The target is phosphoribosylglycinamide formyltransferase from Microbacteriaceae.

Target sequence: MDPWHPLVERVRAVCLELPEAVEVEAWGRPTFRAAKPIFVHVSASMERPLSIVLKTDPVEHLALVQDDRFFGPPYYDRDHWVGVDLDRPETDWALIAELIETSYRQVANRRQLTALDAMRPEHAGP

Starting binder: QEKKEFSEAMLKIIRELRKKNSKEQLKALKQKLKLLPNVKDKEQKKVYEQFLFALLKEVKKKIKKQ

A model of the two together, with the target as the first chain:
């Protein structure tokens, strides 16, 4: 898998905008971490080289698993992780960005969440 | 297509609820449960009901913490 593929670059741009997010290679593939915990893993499955896995909100997970665009990722079979193929005409990048931020919010510490809320005034209330 | 629309409709409900305070969220969810839509697919109807109950549980927990 090419870590500089345009679809991967698009994911990287969204991930690295988040407070103190870092890119760390794991198993030859990009991971994006809120310092230590992973919130996005690129190409976690060799069968799906242009996919990401991310941690969903538990109630949103109930909705997402009804949609054929999402799959149950290998190695991430608990804590409401889903996989999504990016290399599809039906890819909804607004939804992908939203899901990336949701994944980050579930693993980030309080200081990082405060910083993110400052970037997103509409999401900071009430 | 239909599965995508079903999923997106549920996600939209979450986004709309997040704009409301906890008491308004509770009222909205109770009304959605009373007016459970005529979902044609029996399995989707079951999932939708489960989804609304999961949301209701979260909202009730937030109200108890206030």
């Amino acid at each position: 898998m090419d870590p500089w593929h345009p679809l991967v670059e698009r994911v990287r741009a969204v991930c690295l905008e988040l407070p103190e997010a870092v890119e760390v290679e794991a198993w030859g593939r990009p991971t994006f971490r809120a310092a230590k915990p992973i919130f996005v893993h690129v190409s976690a499955s060799m069968e799906r080289p242009l996919s990401i896995v991310l941690k969903t909100d538990p109630v949103e997970h109930l909705a997402l698993v009804q949609d054929d665009r999402f799959f149950g990722p290998p190695y991430y079979d608990r804590d409401h992780w889903v996989g999504v193929d990016l290399d599809r005409p039906e890819t909804d990048w607004a939804l992908i960005a939203e899901l990336i931020e949701t994944s980050y919010r579930q693993v980030a510490n309080r200081r990082q969440l405060t910083a993110l809320d400052a970037m997103r005034p509409e999401h900071a209330g009430p | 297509q239909e599965k995508k629309e079903f999923s997106e409709a549920m996600l939209k409900i979450i986004r709309e609820l997040r704009k409301k305070n906890s008491k308004e969220q509770l009222k909205a969810l109770k009304q959605k449960l009373k007016l459970l839509p005529n979902v044609k697919d029996k399995e989707q109807k079951k999932v939708y009901e489960q989804f609304l109950f999961a949301l209701l549980k979260e909202v009730k927990k937030k109200i108890k913490k206030q």

Every structure and outcome here comes from computational prediction, and none has been measured.

## Trial 1

Q: What happens when the starting binder takes two replacements in helix 1, lysine 3 to isoleucine and arginine 18 to isoleucine?

A: The pair is predicted to be very harmful, and the starting design remains the current lead. Lys3 forms a salt bridge with target Asp68 and Arg18 with target Glu60, which uncharged isoleucine cannot do. The variant cannot be placed reliably on the target, so its new contacts are unknown.

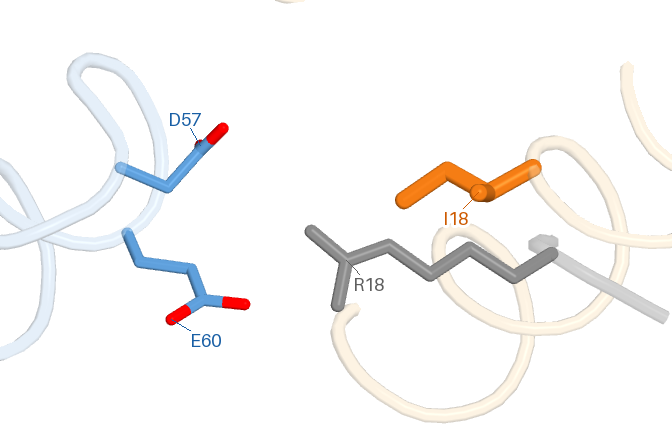
Arginine 18 to isoleucine, overlaid on the earlier pose near target Asp57 and Glu60, with the old side chain gray, the new one orange and target residues blue. Here and below, any dashes link polar atoms that lie close in one sampled model; the text counts only contacts that most of the models share.

## Trial 2

Q: How does the binder fare with isoleucine 14 to valine, glutamine 50 to lysine and alanine 54 to histidine?

A: It scores far below the current lead. Ile14 rests against target Val59 and Glu60, which the shorter valine hardly reaches. In helix 3, position 50 loses its faint contact with target Leu62, and His54 now leans on Leu62 as well as Val59. Binder Glu58 also leaves Val59, so looser packing there may contribute.

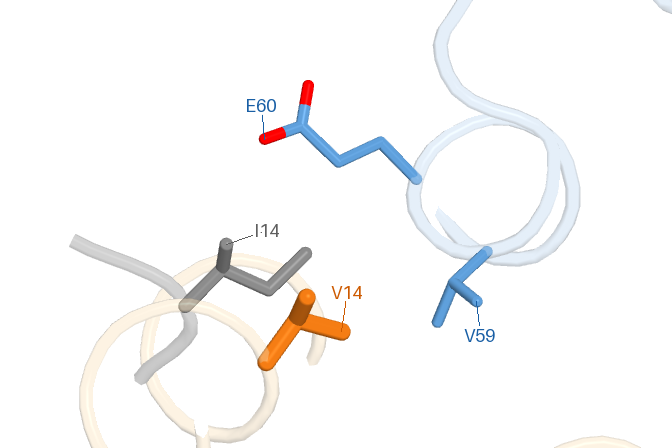
Isoleucine 14 to valine, with target Val59 and Glu60.

## Trial 3

Q: What follows from glutamate 8 to methionine and arginine 15 to valine in the binder's first helix?

A: These are predicted to impair binding severely. Glu8 pairs with target Arg69, though it lies near the like-charged Asp92, and Arg15 pairs with target Glu98. Nonpolar side chains can form neither salt bridge, which may be why no trustworthy pose emerges.

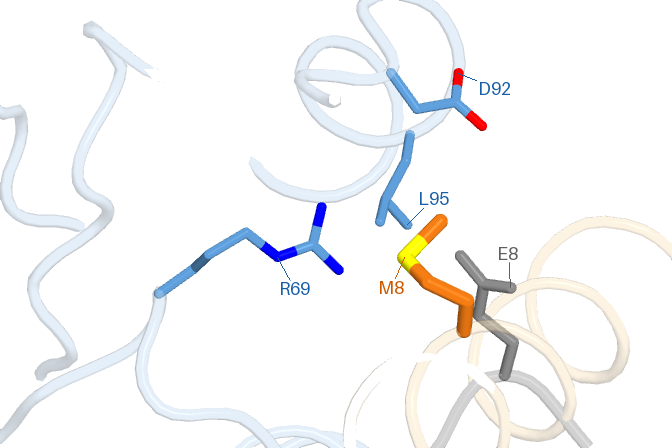
Glutamate 8 to methionine, with target Arg69, Asp92 and Leu95.

## Trial 4

Q: What do the binder replacements arginine 18 to alanine and alanine 54 to leucine do?

A: The variant underperforms in silico. Ala18 gives up the salt bridge to target Glu60, and Leu54, despite its size, only grazes target Val59 where alanine sat snugly. Binder Ile14 and Glu58 also slip off Val59, offsetting, it seems, a new hydrogen bond from binder Ser7 to target Asp67.

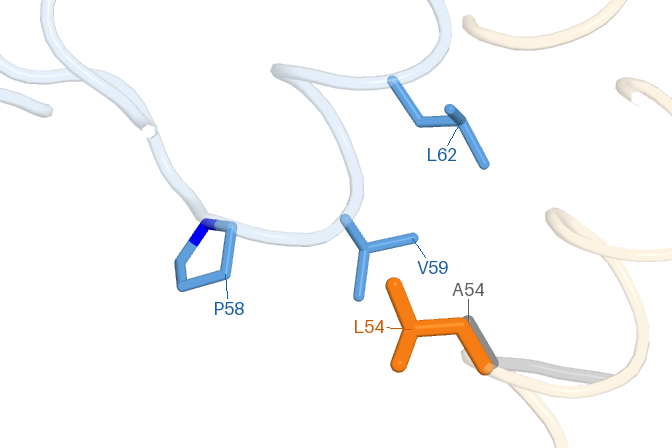
Alanine 54 to leucine, with target Pro58, Val59 and Leu62.

## Trial 5

Q: How does the binder respond to lysine 4 to arginine and leucine 55 to histidine?

A: It scores above the starting design and becomes the current lead. Lys4 lay against the like-charged target Arg69. Arg4 stays there but also forms salt bridges with target Asp67 and Asp68 and reaches Glu90, while binder Lys3 releases Asp68. His55 touches target Val59 more lightly than leucine did. Arginine's broad charged tip plausibly suits these acidic loops, though the pairing leaves the credit uncertain.

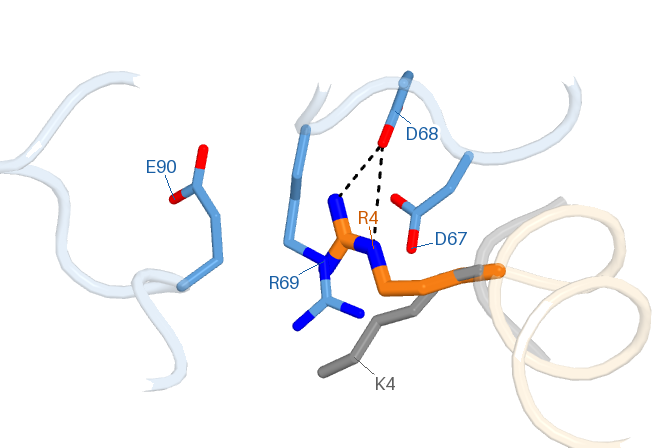
Lysine 4 to arginine, with target Asp67, Asp68, Arg69 and Glu90.

## Trial 6

Q: What comes of arginine 4 to isoleucine, asparagine 21 to leucine and glutamate 58 to histidine in the binder?

A: The set falls far below the current lead, with no dependable pose. Isoleucine cannot keep Arg4's salt bridges to target Asp67 and Asp68, a likely cost. Asn21, in a loop, had no lasting target contact, and Glu58 sat near the like-charged target Asp57.

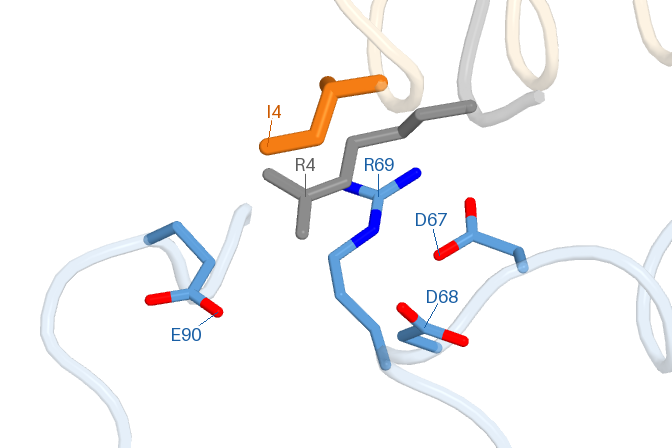
Arginine 4 to isoleucine, with target Asp67, Asp68, Arg69 and Glu90.

## Trial 7

Q: What if the binder takes lysine 3 to histidine, asparagine 38 to lysine and glutamate 58 to glutamine?

A: These replacements are predicted to improve binding, and all carry forward as the current lead. Gln58 trades glutamate's repulsion from target Asp57 for a hydrogen bond and settles against Val59. This looks the likeliest cause, since position 3 still only brushes target Gln66 and position 38, in helix 2, stays clear of the target. Meanwhile, binder Leu11 exchanges target Glu60 for Leu95.

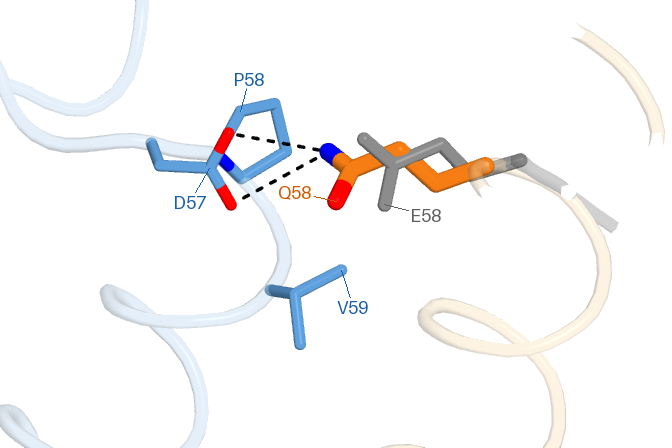
Glutamate 58 to glutamine, with target Asp57, Pro58 and Val59.

## Trial 8

Q: How do phenylalanine 6 to leucine and lysine 20 to isoleucine affect the binder?

A: Together they are predicted to be very harmful. Phe6 lies against target Gln66, while Lys20 sits in a loop without a persistent target contact. The variant has no reliable pose, so the contacts cannot show which replacement is responsible.

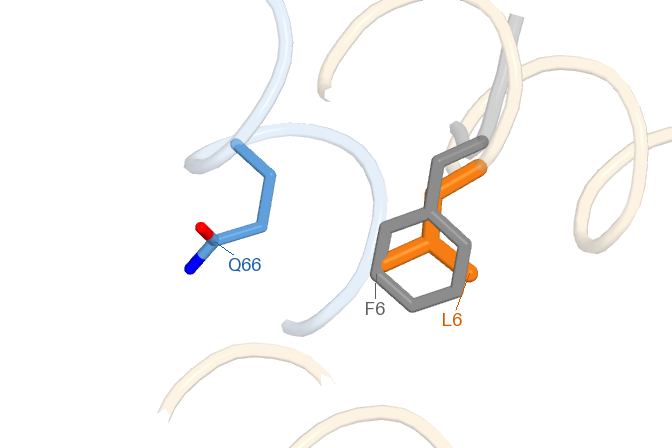
Phenylalanine 6 to leucine, with target Gln66.

## Trial 9

Q: What is the effect of binder glutamine 1 to asparagine, valine 47 to isoleucine and lysine 61 to serine?

A: They are predicted to be harmless but bring no clear gain, and are not kept. Ile47 meets target Gln66 as valine did, in keeping with their similar branched shapes. Asn1 gains only a glancing contact with target Asp68, and position 61 stays off the interface.

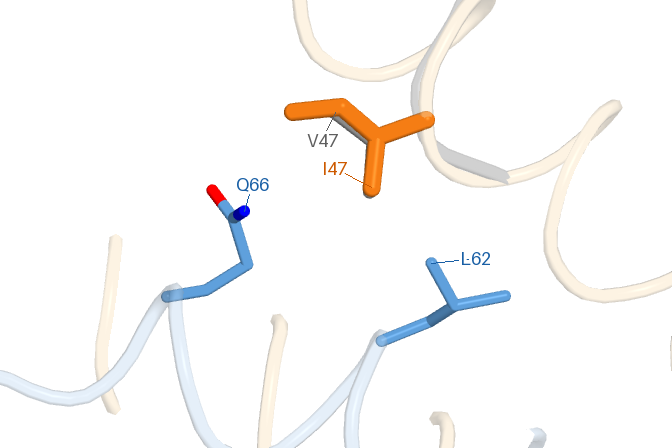
Valine 47 to isoleucine, with target Leu62 and Gln66.

## Trial 10

Q: What happens with valine 47 to tyrosine, phenylalanine 51 to valine and alanine 54 to serine in the binder's third helix?

A: The variant underperforms badly in silico. Tyr47 keeps target Gln66 and Ser54 stays marginal, but Val51 contacts target Leu62 instead of Val59. Binder Leu11 loses target Ala63 and Leu64, suggesting that reshaping helix 3 disturbs the seating of helix 1.

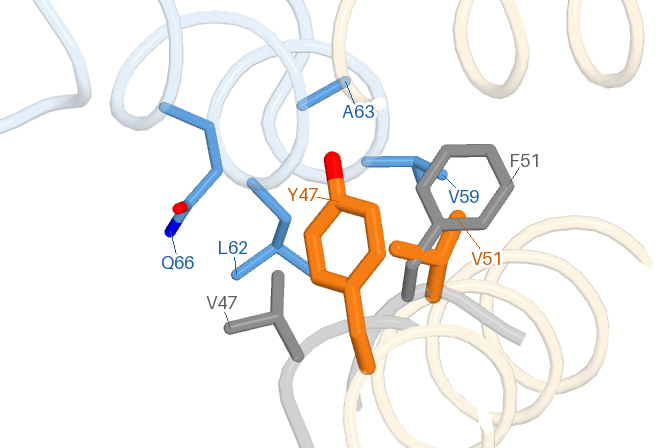
Phenylalanine 51 to valine and valine 47 to tyrosine, with target Val59, Leu62, Ala63 and Gln66.

## Trial 11

Q: How does the binder do with arginine 4 to asparagine, arginine 15 to leucine and glutamine 58 to histidine?

A: It scores far below the current lead, and its pose shifts. Asn4 loses hold of the target's acidic loops, and Leu15 cannot keep the salt bridge to target Glu98. His58 retains target Val59 but not the hydrogen bond to Asp57. Losing these polar anchors together probably unseats the binder.

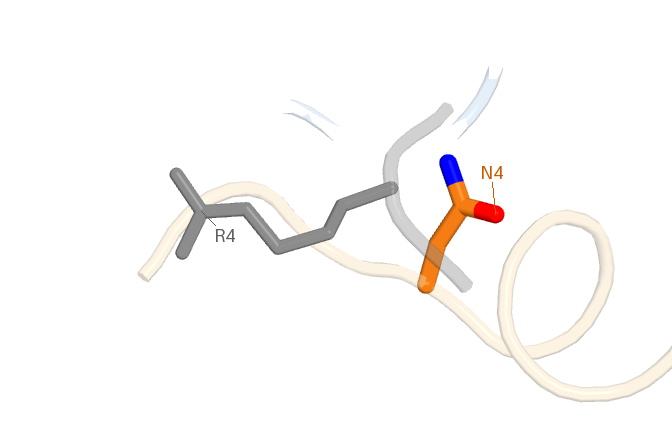
Arginine 4 to asparagine, with the old binder superimposed on the new pose.

## Trial 12

Q: What do phenylalanine 51 to glutamate and glutamine 58 to methionine do to the binder?

A: Predicted binding is greatly impaired. Both original residues covered target Val59, and Gln58 also bonded to Asp57; neither new residue holds a contact. The binder moves, breaking Arg4's salt bridge to target Asp67. A charged glutamate is presumably a poor partner for nonpolar Val59, and methionine lacks glutamine's hydrogen-bonding amide.

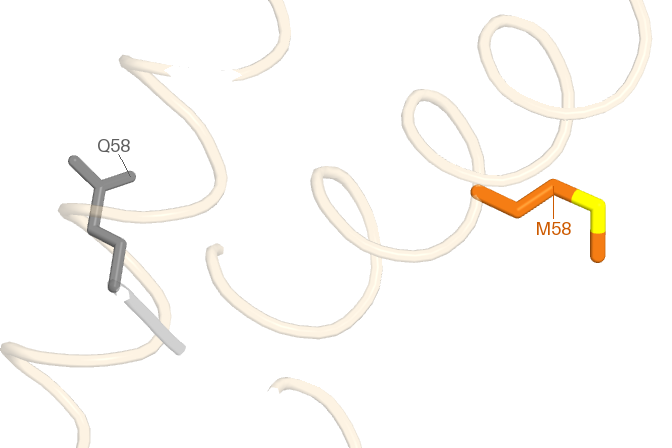
Glutamine 58 to methionine, with the old binder superimposed on the new pose.

## Trial 13

Q: What results from binder glutamine 50 to leucine and phenylalanine 51 to proline?

A: This pair is predicted to be harmful. Position 50 still just skims target Leu62, while Pro51 leaves target Val59 for Leu62 and Ala63. Binder Met10 loses Ala63, and binder Leu11 loses target Leu95. Proline lacks the aromatic ring and tends to distort helices, and either could matter.

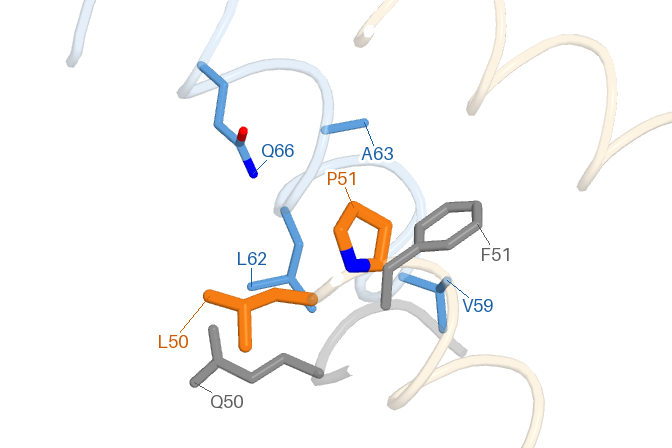
Phenylalanine 51 to proline and glutamine 50 to leucine, with target Val59, Leu62, Ala63 and Gln66.

## Trial 14

Q: How does the binder fare with glutamate 8 to glutamine, leucine 11 to phenylalanine and arginine 18 to glutamate?

A: It lands far below the current lead. Gln8 loses the salt bridge to target Arg69, and Glu18 loses the one Arg18 now makes with target Glu98. Phe11 keeps leucine's contacts with target Ala63, Leu64 and Leu95 and adds Glu60. The lost charge pairs may dominate, though crowding by the ring cannot be excluded.

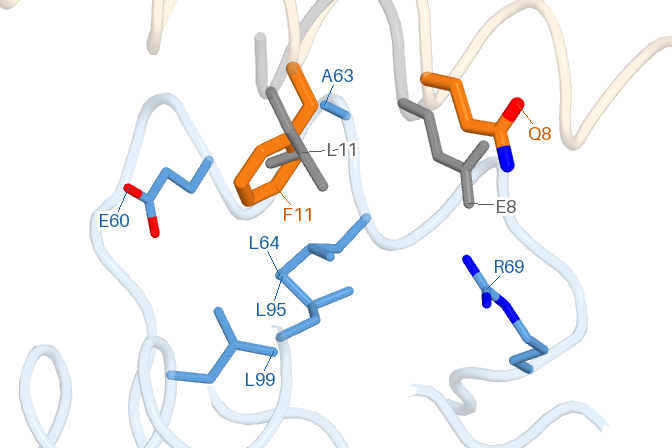
Leucine 11 to phenylalanine and glutamate 8 to glutamine, with target Glu60, Ala63, Leu64, Arg69 and Leu95.

## Trial 15

Q: What follows from phenylalanine 6 to valine and arginine 15 to lysine in the binder?

A: The predicted harm is large. Val6 scarcely reaches target Gln66. Lys15 preserves the salt bridge to target Glu98 but not arginine's packing against it, and binder Arg4 loses target Glu90. Charge alone may be insufficient at position 15, or valine, a poor helix former, may unsettle helix 1.

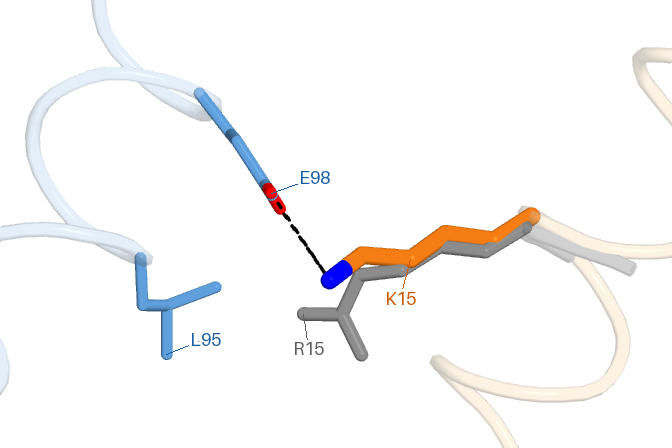
Arginine 15 to lysine, with target Leu95 and Glu98.

## Trial 16

Q: What happens when binder phenylalanine 6 to leucine is paired with valine 47 to isoleucine?

A: The variant scores level with the current lead, which stays. Leu6 loses target Gln66, but Ile47 keeps it and binder Ser7 gains it. Phe6's contact thus seems dispensable here, hinting that the drop in trial 8 involved lysine 20 to isoleucine, for reasons the contacts do not reveal.

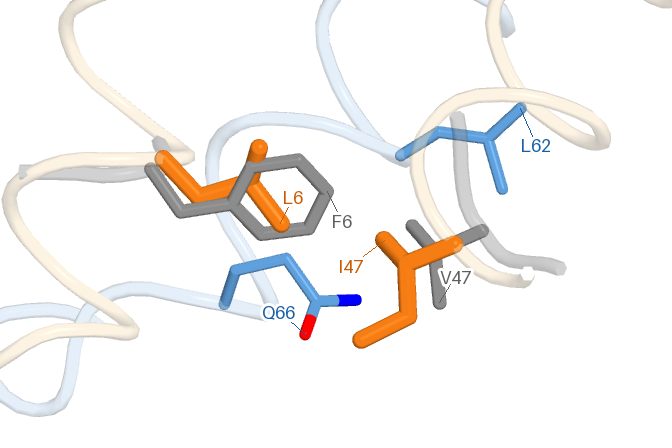
Valine 47 to isoleucine and phenylalanine 6 to leucine, with target Leu62 and Gln66.

## Trial 17

Q: How does the binder respond to histidine 3 to lysine, glutamate 8 to glutamine and histidine 55 to valine?

A: It underperforms in silico. Position 3 remains peripheral, and Val55 sits against target Val59, as His55 does in the current lead. Gln8 escapes repulsion from target Asp67 and Asp92 but forfeits the salt bridge to Arg69, apparently a poor trade. Binder Leu11 also loses target Leu64.

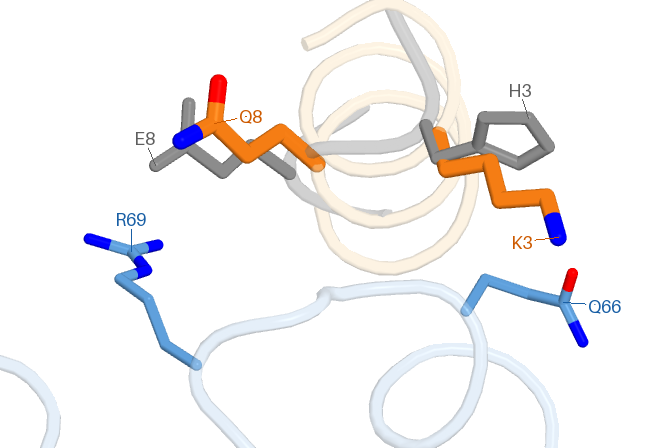
Glutamate 8 to glutamine and histidine 3 to lysine, with target Gln66 and Arg69.

## Trial 18

Q: What comes of isoleucine 14 to leucine and histidine 55 to tyrosine in the binder?

A: The replacements are predicted to be harmless, with no clear advantage, and are not adopted. Leu14 covers target Val59 and Glu60 as isoleucine did, and Tyr55 maintains the contact with Val59. Retaining bulk at one position and a ring at the other seems sufficient.

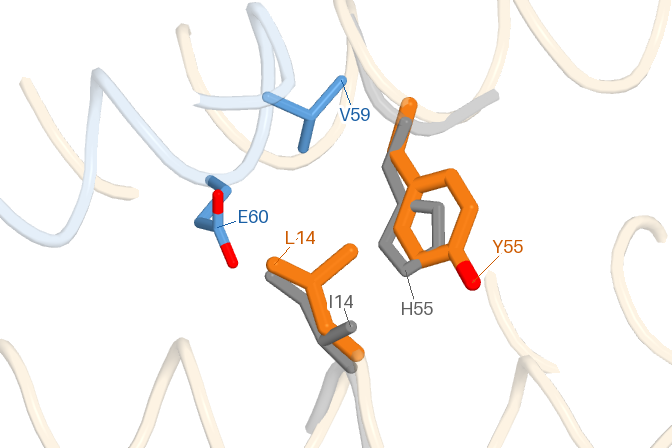
Isoleucine 14 to leucine and histidine 55 to tyrosine, with target Val59 and Glu60.

## Trial 19

Q: What do valine 47 to lysine and phenylalanine 51 to tyrosine do to the binder?

A: The design scores far below the current lead. Lys47 adds a hydrogen bond to target Gln66 and Tyr51 stays on Val59, so the local contacts do not explain the drop. As in trial 10, however, binder Leu11 leaves target Ala63 and Leu64, which may be the cost.

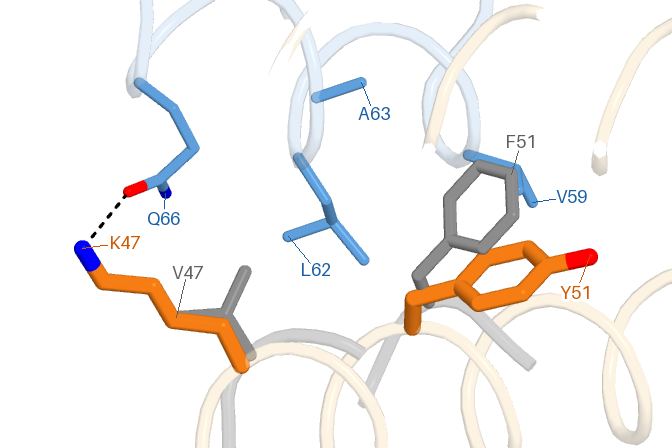
Phenylalanine 51 to tyrosine and valine 47 to lysine, with target Val59, Leu62, Ala63 and Gln66.

## What the target favors

The best design comes from trial 7 and carries His3, Arg4, Lys38, His55 and Gln58. It scores far above the starting binder, with a confidently predicted interface.

Final binder: QEHREFSEAMLKIIRELRKKNSKEQLKALKQKLKLLPKVKDKEQKKVYEQFLFAHLKQVKKKIKKQ

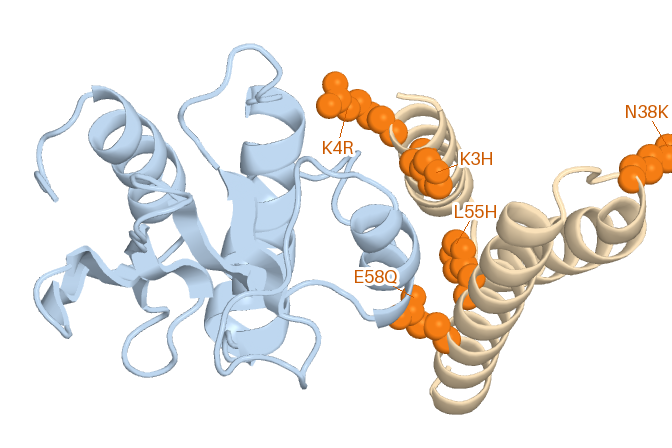
The final complex, with the target pale blue, the binder pale orange and side chains that differ from the start as orange spheres.

Because replacements came in groups, each position's preference is an inference. In binder helix 1, the predictions favor Arg4 beside target Asp67 and Asp68, Glu8 opposite target Arg69, and Arg15 and Arg18 near target Glu98. Between these charges they favor nonpolar packing: Met10 on target Ala63, Leu11 on Ala63, Leu64 and Leu95, and isoleucine or leucine at position 14 on Val59 and Glu60. Binder Ser7 adds a hydrogen bond to the backbone of target Ala63.

In helix 3, they favor valine or isoleucine at position 47 against target Gln66, a small alanine at 54, and Phe51 with histidine or tyrosine at 55 around target Val59. Neutral Gln58 suits target Asp57, offering a hydrogen bond without repulsion.

The predictions argue against removing the charges at binder positions 4, 8, 15 and 18, shrinking position 14, replacing Phe51, or putting a long or aromatic side chain at 47. An added contact is a poor guide when the packing around target Val59, Ala63 and Leu64 loosens in exchange.